Biochemist: The target is a PIN-domain nucleic acid-binding protein from Thermoprotei: MRVVVDASVVVKWAVPEPYSQEARKLRNDHLLGRVKAVAPPCLWLEVASALREYVIRGVLPNDKALTAAELLYQTEVEIEEVDPRQVLATALKHGVTTYDAAYVYLAEKHNTLLYTADEKLLKHPKARHIKDY

The starting nanobody is: QVQLQESGGGLVQAGGSLRLSCAVSGSVSRIYDTDWYRQAPGKQRELVASLHFLGSKDYADSVKGRFTITRDNAKNTVYLQMNSLKPEDTAVYYCHALIQTSGPGGRIRFYWGQGTQVTVSS

Here is the predicted structure of the unmutated complex.
């Protein structure tokens, strides 16, 4: 079964945050082949941006952020290219940014769920809060 | 190839203590998450303790305050200190870890140990 994940979920696989236990359950199911975590290509830059922010705020040392990024990359989340025209259509249909629409588009395309910790995405019928995993 | 080997199990009277060890050997680049599970006869294997990548720890409610998970990175060894043992703690205890293997194309995998028996007499 495919599930779509965004950076708010993936960062919790390495960095302890609220709902990290539920997020790590999804990570482990993915690593064991019970689900297939899928995301658009922007995932990894968004993850890197989140880790950089932790370093700037003094939450993580540089070396730990780099090691976390290596761990997260090695989970091999399935990166699926998206047609920017279809993403734009999805963004306009649902009233979301194009970056958010990339995740929503994949969830609709595969007829599956988007797991997120981002409250703004939860208005979409395919979105679920990671706390409910 | 990676191997996890538990040791330190045995028979102990209620109220006693044991320390389990899990030695990680083989082509190991990095150990990420480490866990202890246990399985009592006729029951499902249950998570007892976790030590996560950045050092946070989680424990099953039934063992909080009595069990402590630690890791010695220099020895690639994970420990479970079990204090104030109860007959209900009787089980086979399993080491479990998320490990990155050495070498080109090294990737992360879960590994299980073979288990060590802990028996707590009343």
């Amino acid at each position: 079964m495919r599930v779509v994940v965004d950076a708010s979920v993936v960062v919790k696989w390495a960095v302890p945050e609220p709902y990290s236990q539920e997020a790590r359950k999804l990570r482990n199911d993915h690593l064991l082949g019970r689900v297939k975590a899928v995301a658009p290509p922007c995932l990894w830059l968004e993850v890197a941006s989140a880790l950089r922010e932790y370093v700037i705020r003094g939450v993580l040392p540089n070396d730990k952020a780099l090691t976390a990024a290596e761990l997260l990359y090695q989970t091999e989340v399935e990166i699926e290219e998206v047609d920017p025209r279809q993403v734009l259509a999805t963004a306009l249909k649902h009233g979301v940014t194009t970056y958010d629409a990339a995740y929503v588009y994949l969830a609709e395309k595969h007829n599956t769920l988007l797991y997120t910790a981002d409250e703004k995405l939860l208005k979409h019928p395919k979105a679920r809060h990671i706390k409910d995993y | 190839q990676v191997q996890l080997q538990e040791s330190g199990g045995g028979l102990v009277q209620a109220g006693g203590s044991l320390r389990l060890s899990c030695a990680v050997s083989g082509s190991v680049s990095r150990i990420y998450d480490t866990d202890w599970y246990r399985q009592a006869p006729g029951k499902q294997r249950e998570l007892v303790a976790s030590l996560h990548f950045l050092g946070s720890k989680d424990y099953a409610d039934s063992v909080k305050g009595r069990f402590t998970i630690t890791r010695d990175n220099a020895k690639n060894t994970v420990y479970l200190q079990m204090n104030s043992l109860k007959p209900e703690d009787t089980a086979v205890y399993y080491c479990h870890a998320l490990i990155q293997t050495s070498g080109p194309g090294g990737r992360i995998r879960f590994y299980w140990g073979q288990g060590t028996q802990v028996t707590v007499s009343s």

How does it sit, numbering sequentially along each chain?

Structural biologist: It covers a mostly helical surface. CDR1 meets target R27, T67 and L71. CDR2 reaches from the target's A14–P16 stretch to R24 and the helix carrying K64 and A68. CDR3 lies against target N28, L31, L32, Q74 and T75. All structures and binding outcomes here are computed, not measured.

Biochemist: Y32, in CDR1, rests on target L71. Does the Y32R candidate hold on as well as the start?

Structural biologist: No, it is predicted to hold far less well, and no reliable binding pose emerges. A charged side chain probably suits this nonpolar spot poorly.

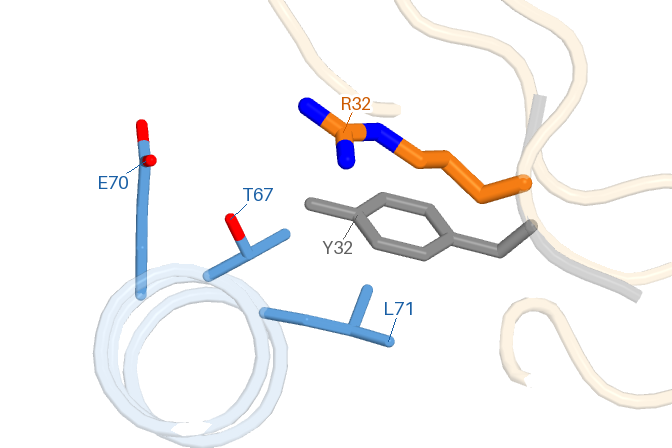
Y32R near target T67, E70 and L71, with the old side chain gray, the new one orange and target residues blue. Each close-up shows one of several predicted models, with close polar atoms joined by dashes; the discussion ignores those that don't recur across predictions.

Biochemist: S56, in CDR2, touches target P16, while F110, in CDR3, covers target N28, L31 and L32. Should I worry about S56R+F110V?

Structural biologist: No, predicted binding is about the same, so the start remains the incumbent. Both new residues keep those contacts. Target R24 trades binder H52's hydrogen bond and D58's salt bridge for salt bridges to binder D33 and D35, which may compensate.

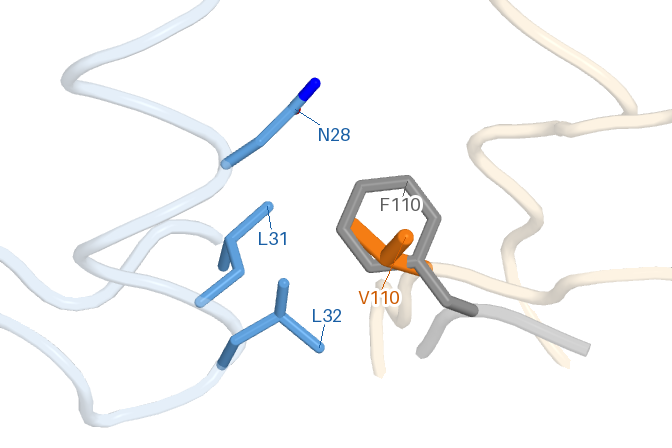
F110V beside target N28, L31 and L32.

Biochemist: Compare S56D alone, at that contact with target P16, with the incumbent. Which binds more tightly?

Structural biologist: S56D, by prediction, and it becomes the incumbent. The aspartate keeps P16 and forms a salt bridge with target R24, while binder D58 loses its own. Position 56 may be the better place for that negative charge.

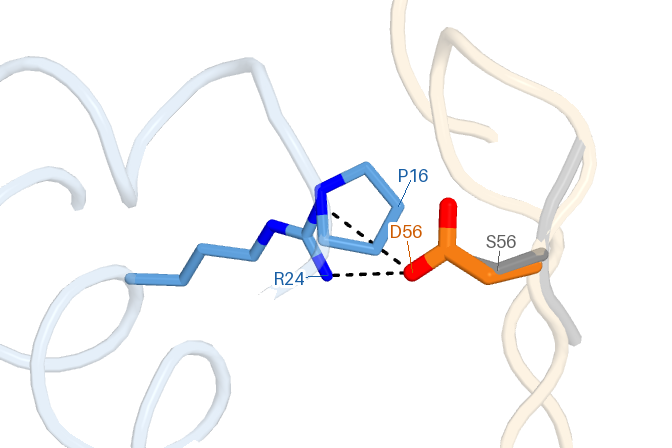
S56D with target P16 and R24.

Biochemist: F53, in CDR2, lies against target T67 and A68, and I108, in CDR3, against target L31, Q74 and T75. Does F53G+I108V hold on as well?

Structural biologist: No, the predicted grip is much weaker. Glycine only grazes target L71, valine keeps just L31, and the nanobody shifts. Removing nonpolar bulk at both sites probably leaves too little support.

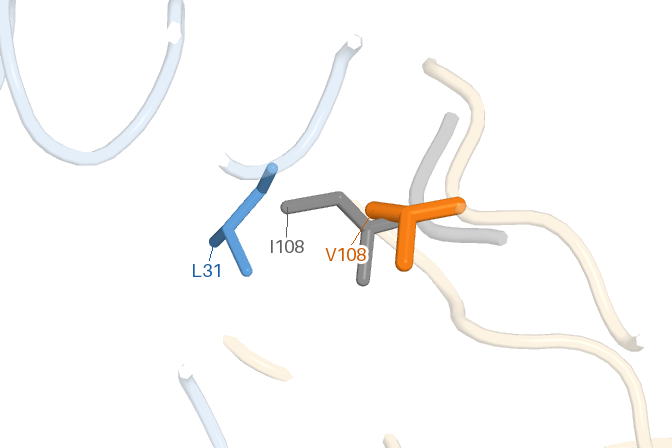
I108V near target L31, with the old binder superimposed on the new pose.

Biochemist: Y32 touches target L71, and T101, in CDR3, has no stable contact. Might Y32F+T101P wreck binding?

Structural biologist: No, it should enhance it, and both substitutions carry forward. F32 reaches target W13 and A14 as well as L71, while P101 stays off the target. The ring may settle better without its hydroxyl, though proline could also help by stiffening its loop.

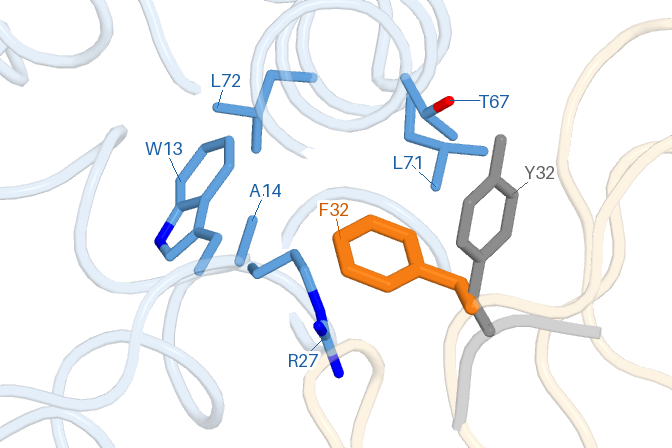
Y32F among target W13, A14, R27 and L71.

Biochemist: R107, in CDR3, forms a salt bridge with target E76, and F110 covers target N28, L31 and L32. Which binds more tightly, R107S+F110L or the incumbent?

Structural biologist: The incumbent, according to the predictions. Serine offers E76 only a hydrogen bond, and leucine loses L31. Either the missing charge or the reduced packing could be responsible.

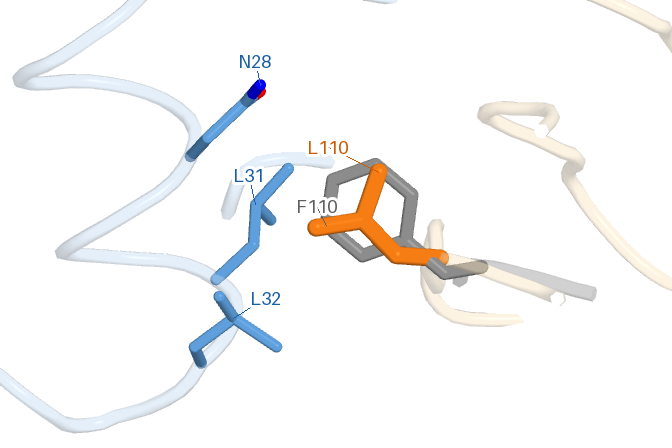
F110L beside target N28, L31 and L32.

Biochemist: F53 touches target T67, A68 and L71, R107 pairs with target E76, and I108 now meets target Q74. K57, in CDR2, has no lasting contact. Does F53L+K57T+R107K+I108L hold on as well?

Structural biologist: Yes, even better in the model, making it the incumbent. L53 keeps A68 and L71, K107 preserves the salt bridge, and L108 adds target T75. T57 stays clear, while binder F32 gains target R27. The fit may be snugger, but no single substitution can take the credit.

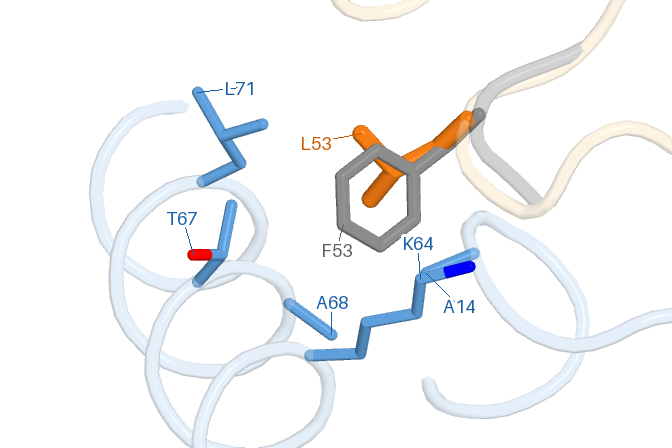
F53L near target A14, T67, A68 and L71.

Biochemist: H52, in CDR2, hydrogen-bonds to target R24, and D56 pairs with R24 and touches target P16. In CDR3, Q100 meets target L71 and Q74, and L108 meets Q74 and T75. Should H52W+D56I+Q100K+L108F worry me?

Structural biologist: Yes, binding is predicted to worsen sharply. W52 spreads over target P16, S20 and R24, but the hydrogen bond and D56's salt bridge disappear. K100 loses contact, F108 moves to target L31, and the shifted pose takes binder F32 off target W13 and A14. Lost polar pairing and added bulk may both contribute.

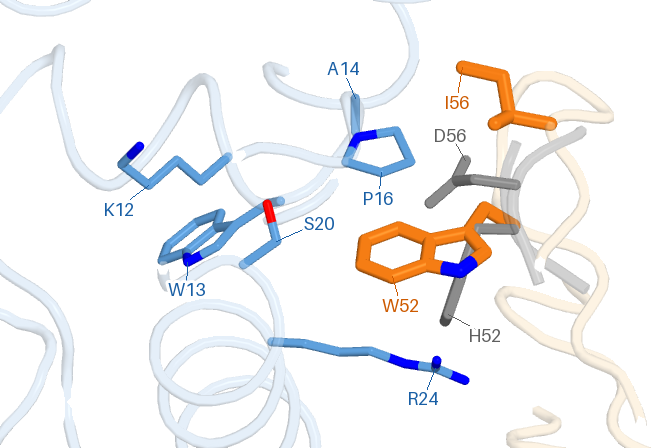
H52W and D56I near target P16, S20 and R24.

Biochemist: D33, in CDR1, forms a salt bridge with target R27, and L108 rests on target Q74 and T75. How does D33E+L108S compare with the incumbent?

Structural biologist: The incumbent is predicted to bind far more tightly. E33 keeps the bridge, but S108 merely brushes target L31 and L32. The pose moves, and binder F32 leaves target W13 and A14. I suspect the lost leucine, although the longer acid could also displace CDR1.

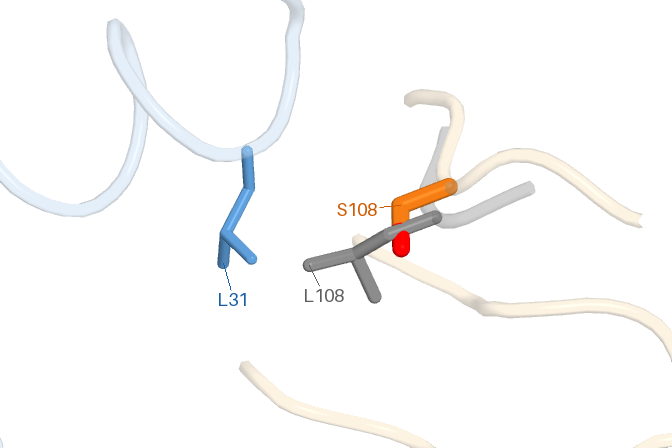
L108S near target L31, with the old binder superimposed on the new pose.

Biochemist: F32 contacts target W13, A14, R27 and L71, and Q100 contacts target L71 and Q74. Does F32W+Q100L keep its hold?

Structural biologist: Yes, the predicted hold improves, and this becomes the incumbent. W32 keeps those neighbors and adds target L72 and T75. L100 retains glutamine's contacts, and binder D58 pairs with target R24 again. Together, the substitutions plausibly bury more nonpolar surface around L71.

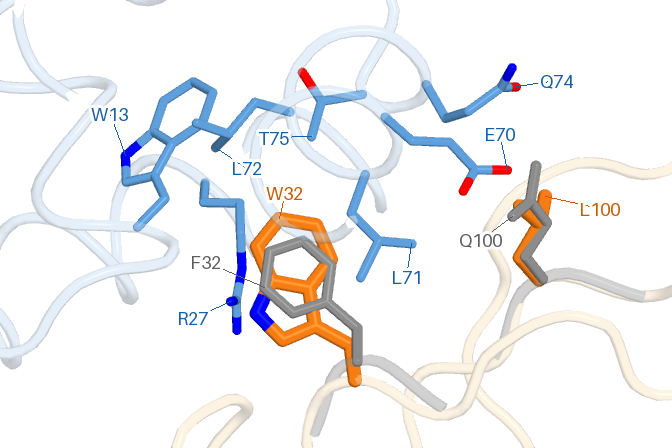
F32W and Q100L among target W13, R27, L71, L72, Q74 and T75.

Biochemist: L53 sits against target A14, A68 and L71. Is L53I anything to worry about?

Structural biologist: Yes, predicted binding falls steeply. Isoleucine keeps A14 and L71 but loses A68, and binder D58's salt bridge goes. Branching next to the backbone may fit poorly here, since phenylalanine and leucine, which branch farther out, both reach A68.

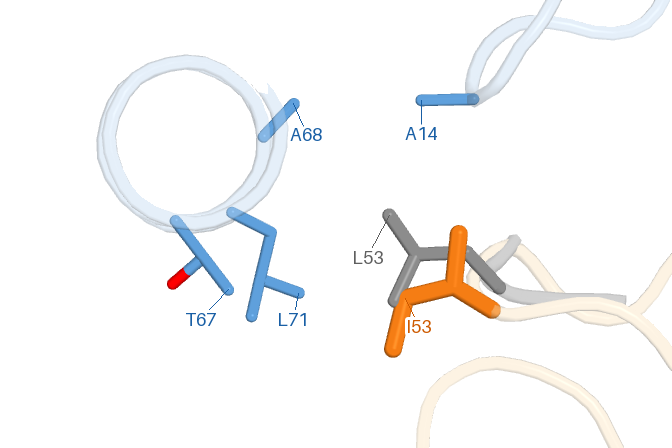
L53I near target A14, T67, A68 and L71.

Biochemist: D33 pairs with target R27, and F110 covers target N28, L31 and L32. Which binds more tightly, D33S+F110Y or the incumbent?

Structural biologist: The predictions favor the incumbent. S33 has no consistent contact. Y110 hydrogen-bonds to N28 but leaves both leucines, and binder D58 lets go of target R24. The new bond apparently cannot repay those losses.

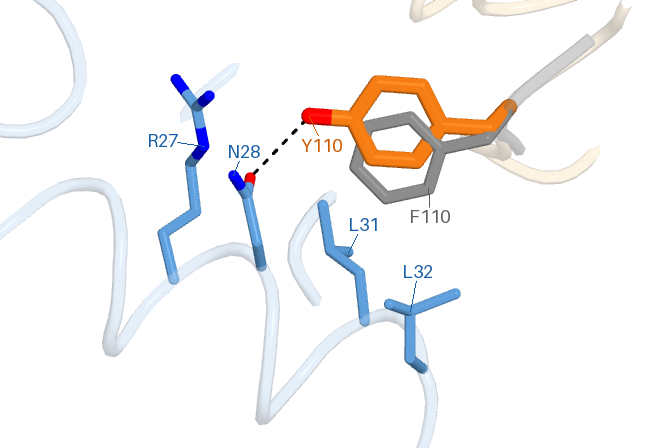
F110Y beside target R27, N28, L31 and L32.

Biochemist: H52 hydrogen-bonds to target R24, and F110 still lies across target N28, L31 and L32. Does H52Y+F110S hold on as well?

Structural biologist: No, it is expected to hold much less well. Y52 touches R24 without the hydrogen bond, S110 loses its contacts, and binder D58's bridge breaks. Serine is probably too small and polar for the leucine patch, though both substitutions may matter.

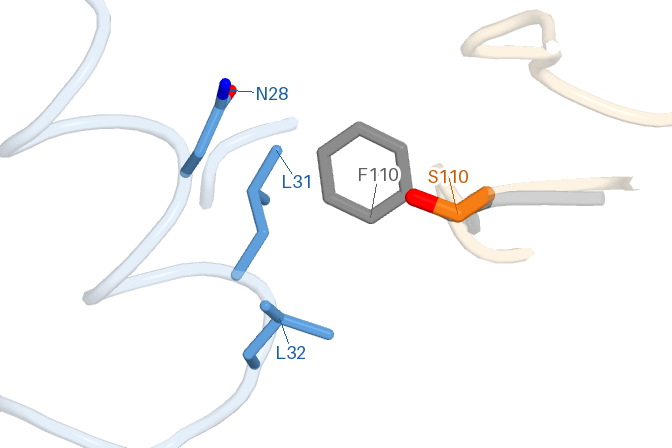
F110S near target N28, L31 and L32.

Biochemist: What about D33L alone, at the salt bridge to target R27? Should I be concerned?

Structural biologist: Yes, binding is predicted to weaken. Leucine hardly reaches R27, and binder D58 also loses target R24. This single substitution suggests that the charge at 33 contributes.

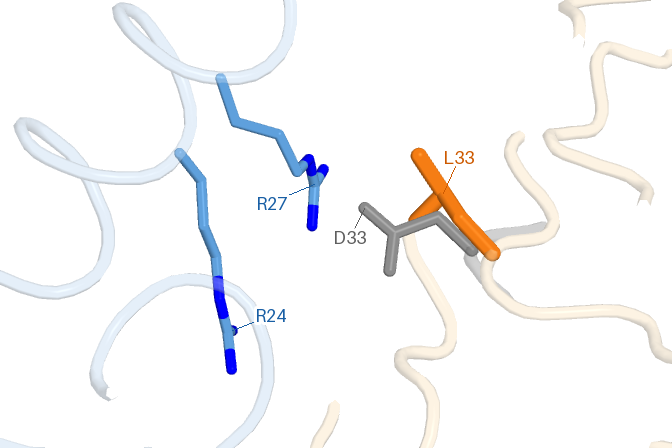
D33L with target R24 and R27.

Biochemist: S29, in CDR1, just grazes target E70, while D56 touches target P16 and pairs with R24. Does S29N+D56I or the incumbent bind more tightly?

Structural biologist: The incumbent, in the model. N29 makes no stable contact, I56 keeps only P16, and binder L54 loses target V15. The missing salt bridge is the likeliest cause, consistent with the gain from S56D.

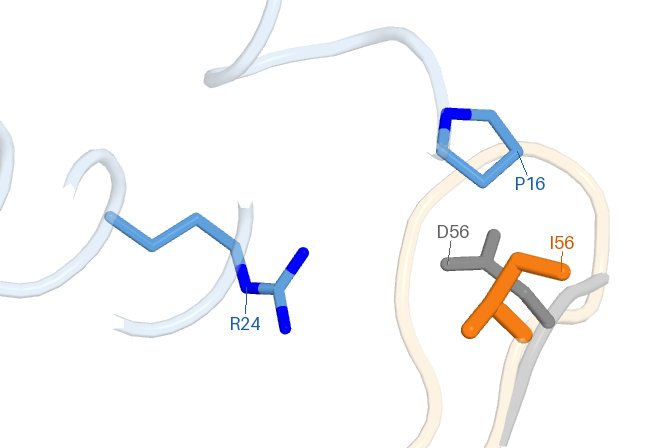
D56I with target P16 and R24.

Biochemist: D33 pairs with target R27, and L54, in CDR2, nestles against target V15, P16, L60 and K64. Does D33R+L54F hold on as well?

Structural biologist: No, its predicted hold is far weaker. R33 puts positive charge beside R27. F54 leaves V15 and P16 and takes up target A68, which binder L53 loses, and binder D58's bridge goes too. Repulsion and crowding are both plausible.

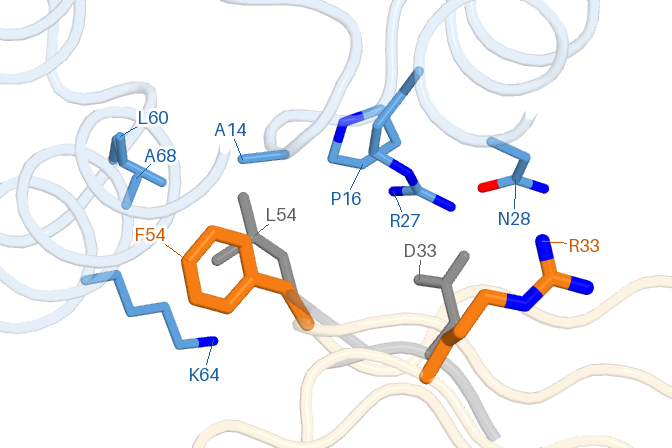
L54F and D33R near target P16, R27, L60, K64 and A68.

Biochemist: Which design comes out best overall?

Structural biologist: The incumbent carrying Y32W+F53L+S56D+K57T+Q100L+T101P+R107K+I108L. It has a confidently modelled interface and is predicted to bind far better than the start: QVQLQESGGGLVQAGGSLRLSCAVSGSVSRIWDTDWYRQAPGKQRELVASLHLLGDTDYADSVKGRFTITRDNAKNTVYLQMNSLKPEDTAVYYCHALILPSGPGGKLRFYWGQGTQVTVSS

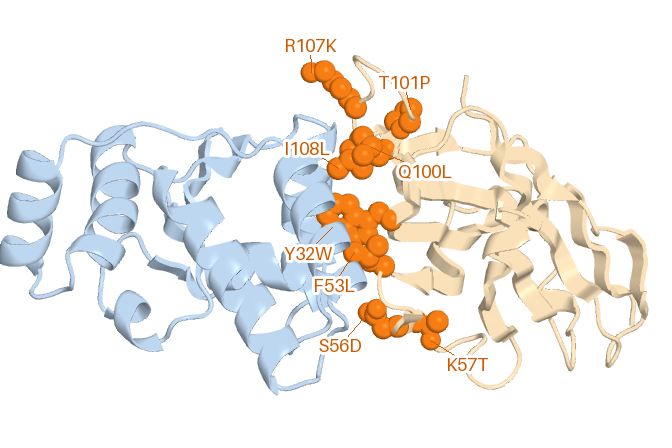
The whole final complex, with the target pale blue, the binder pale orange and side chains that differ from the start as orange spheres.

Biochemist: So what does this target want from a binder?

Structural biologist: The predictions favor nonpolar packing flanked by complementary charges. Binder position 32 suits a large aromatic against target W13, A14 and L71, and 53 suits leucine reaching target A68. The best design also has leucines at 54, 100 and 108, and F110 over target L31 and L32, although valine there is tolerated alongside S56R. Those preferences rest on combined substitutions, so they are less certain.

Around that core, the predictions favor aspartate at binder 33 for target R27, aspartate at 56 and histidine at 52 for target R24, and probably a positive residue at 107 for target E76. They argue against arginine at 32, isoleucine at 53 and giving up the acids at 33 or 56. More tentatively, avoid bulkier rings at 52 or 54 and tiny side chains at 53, 108 or 110.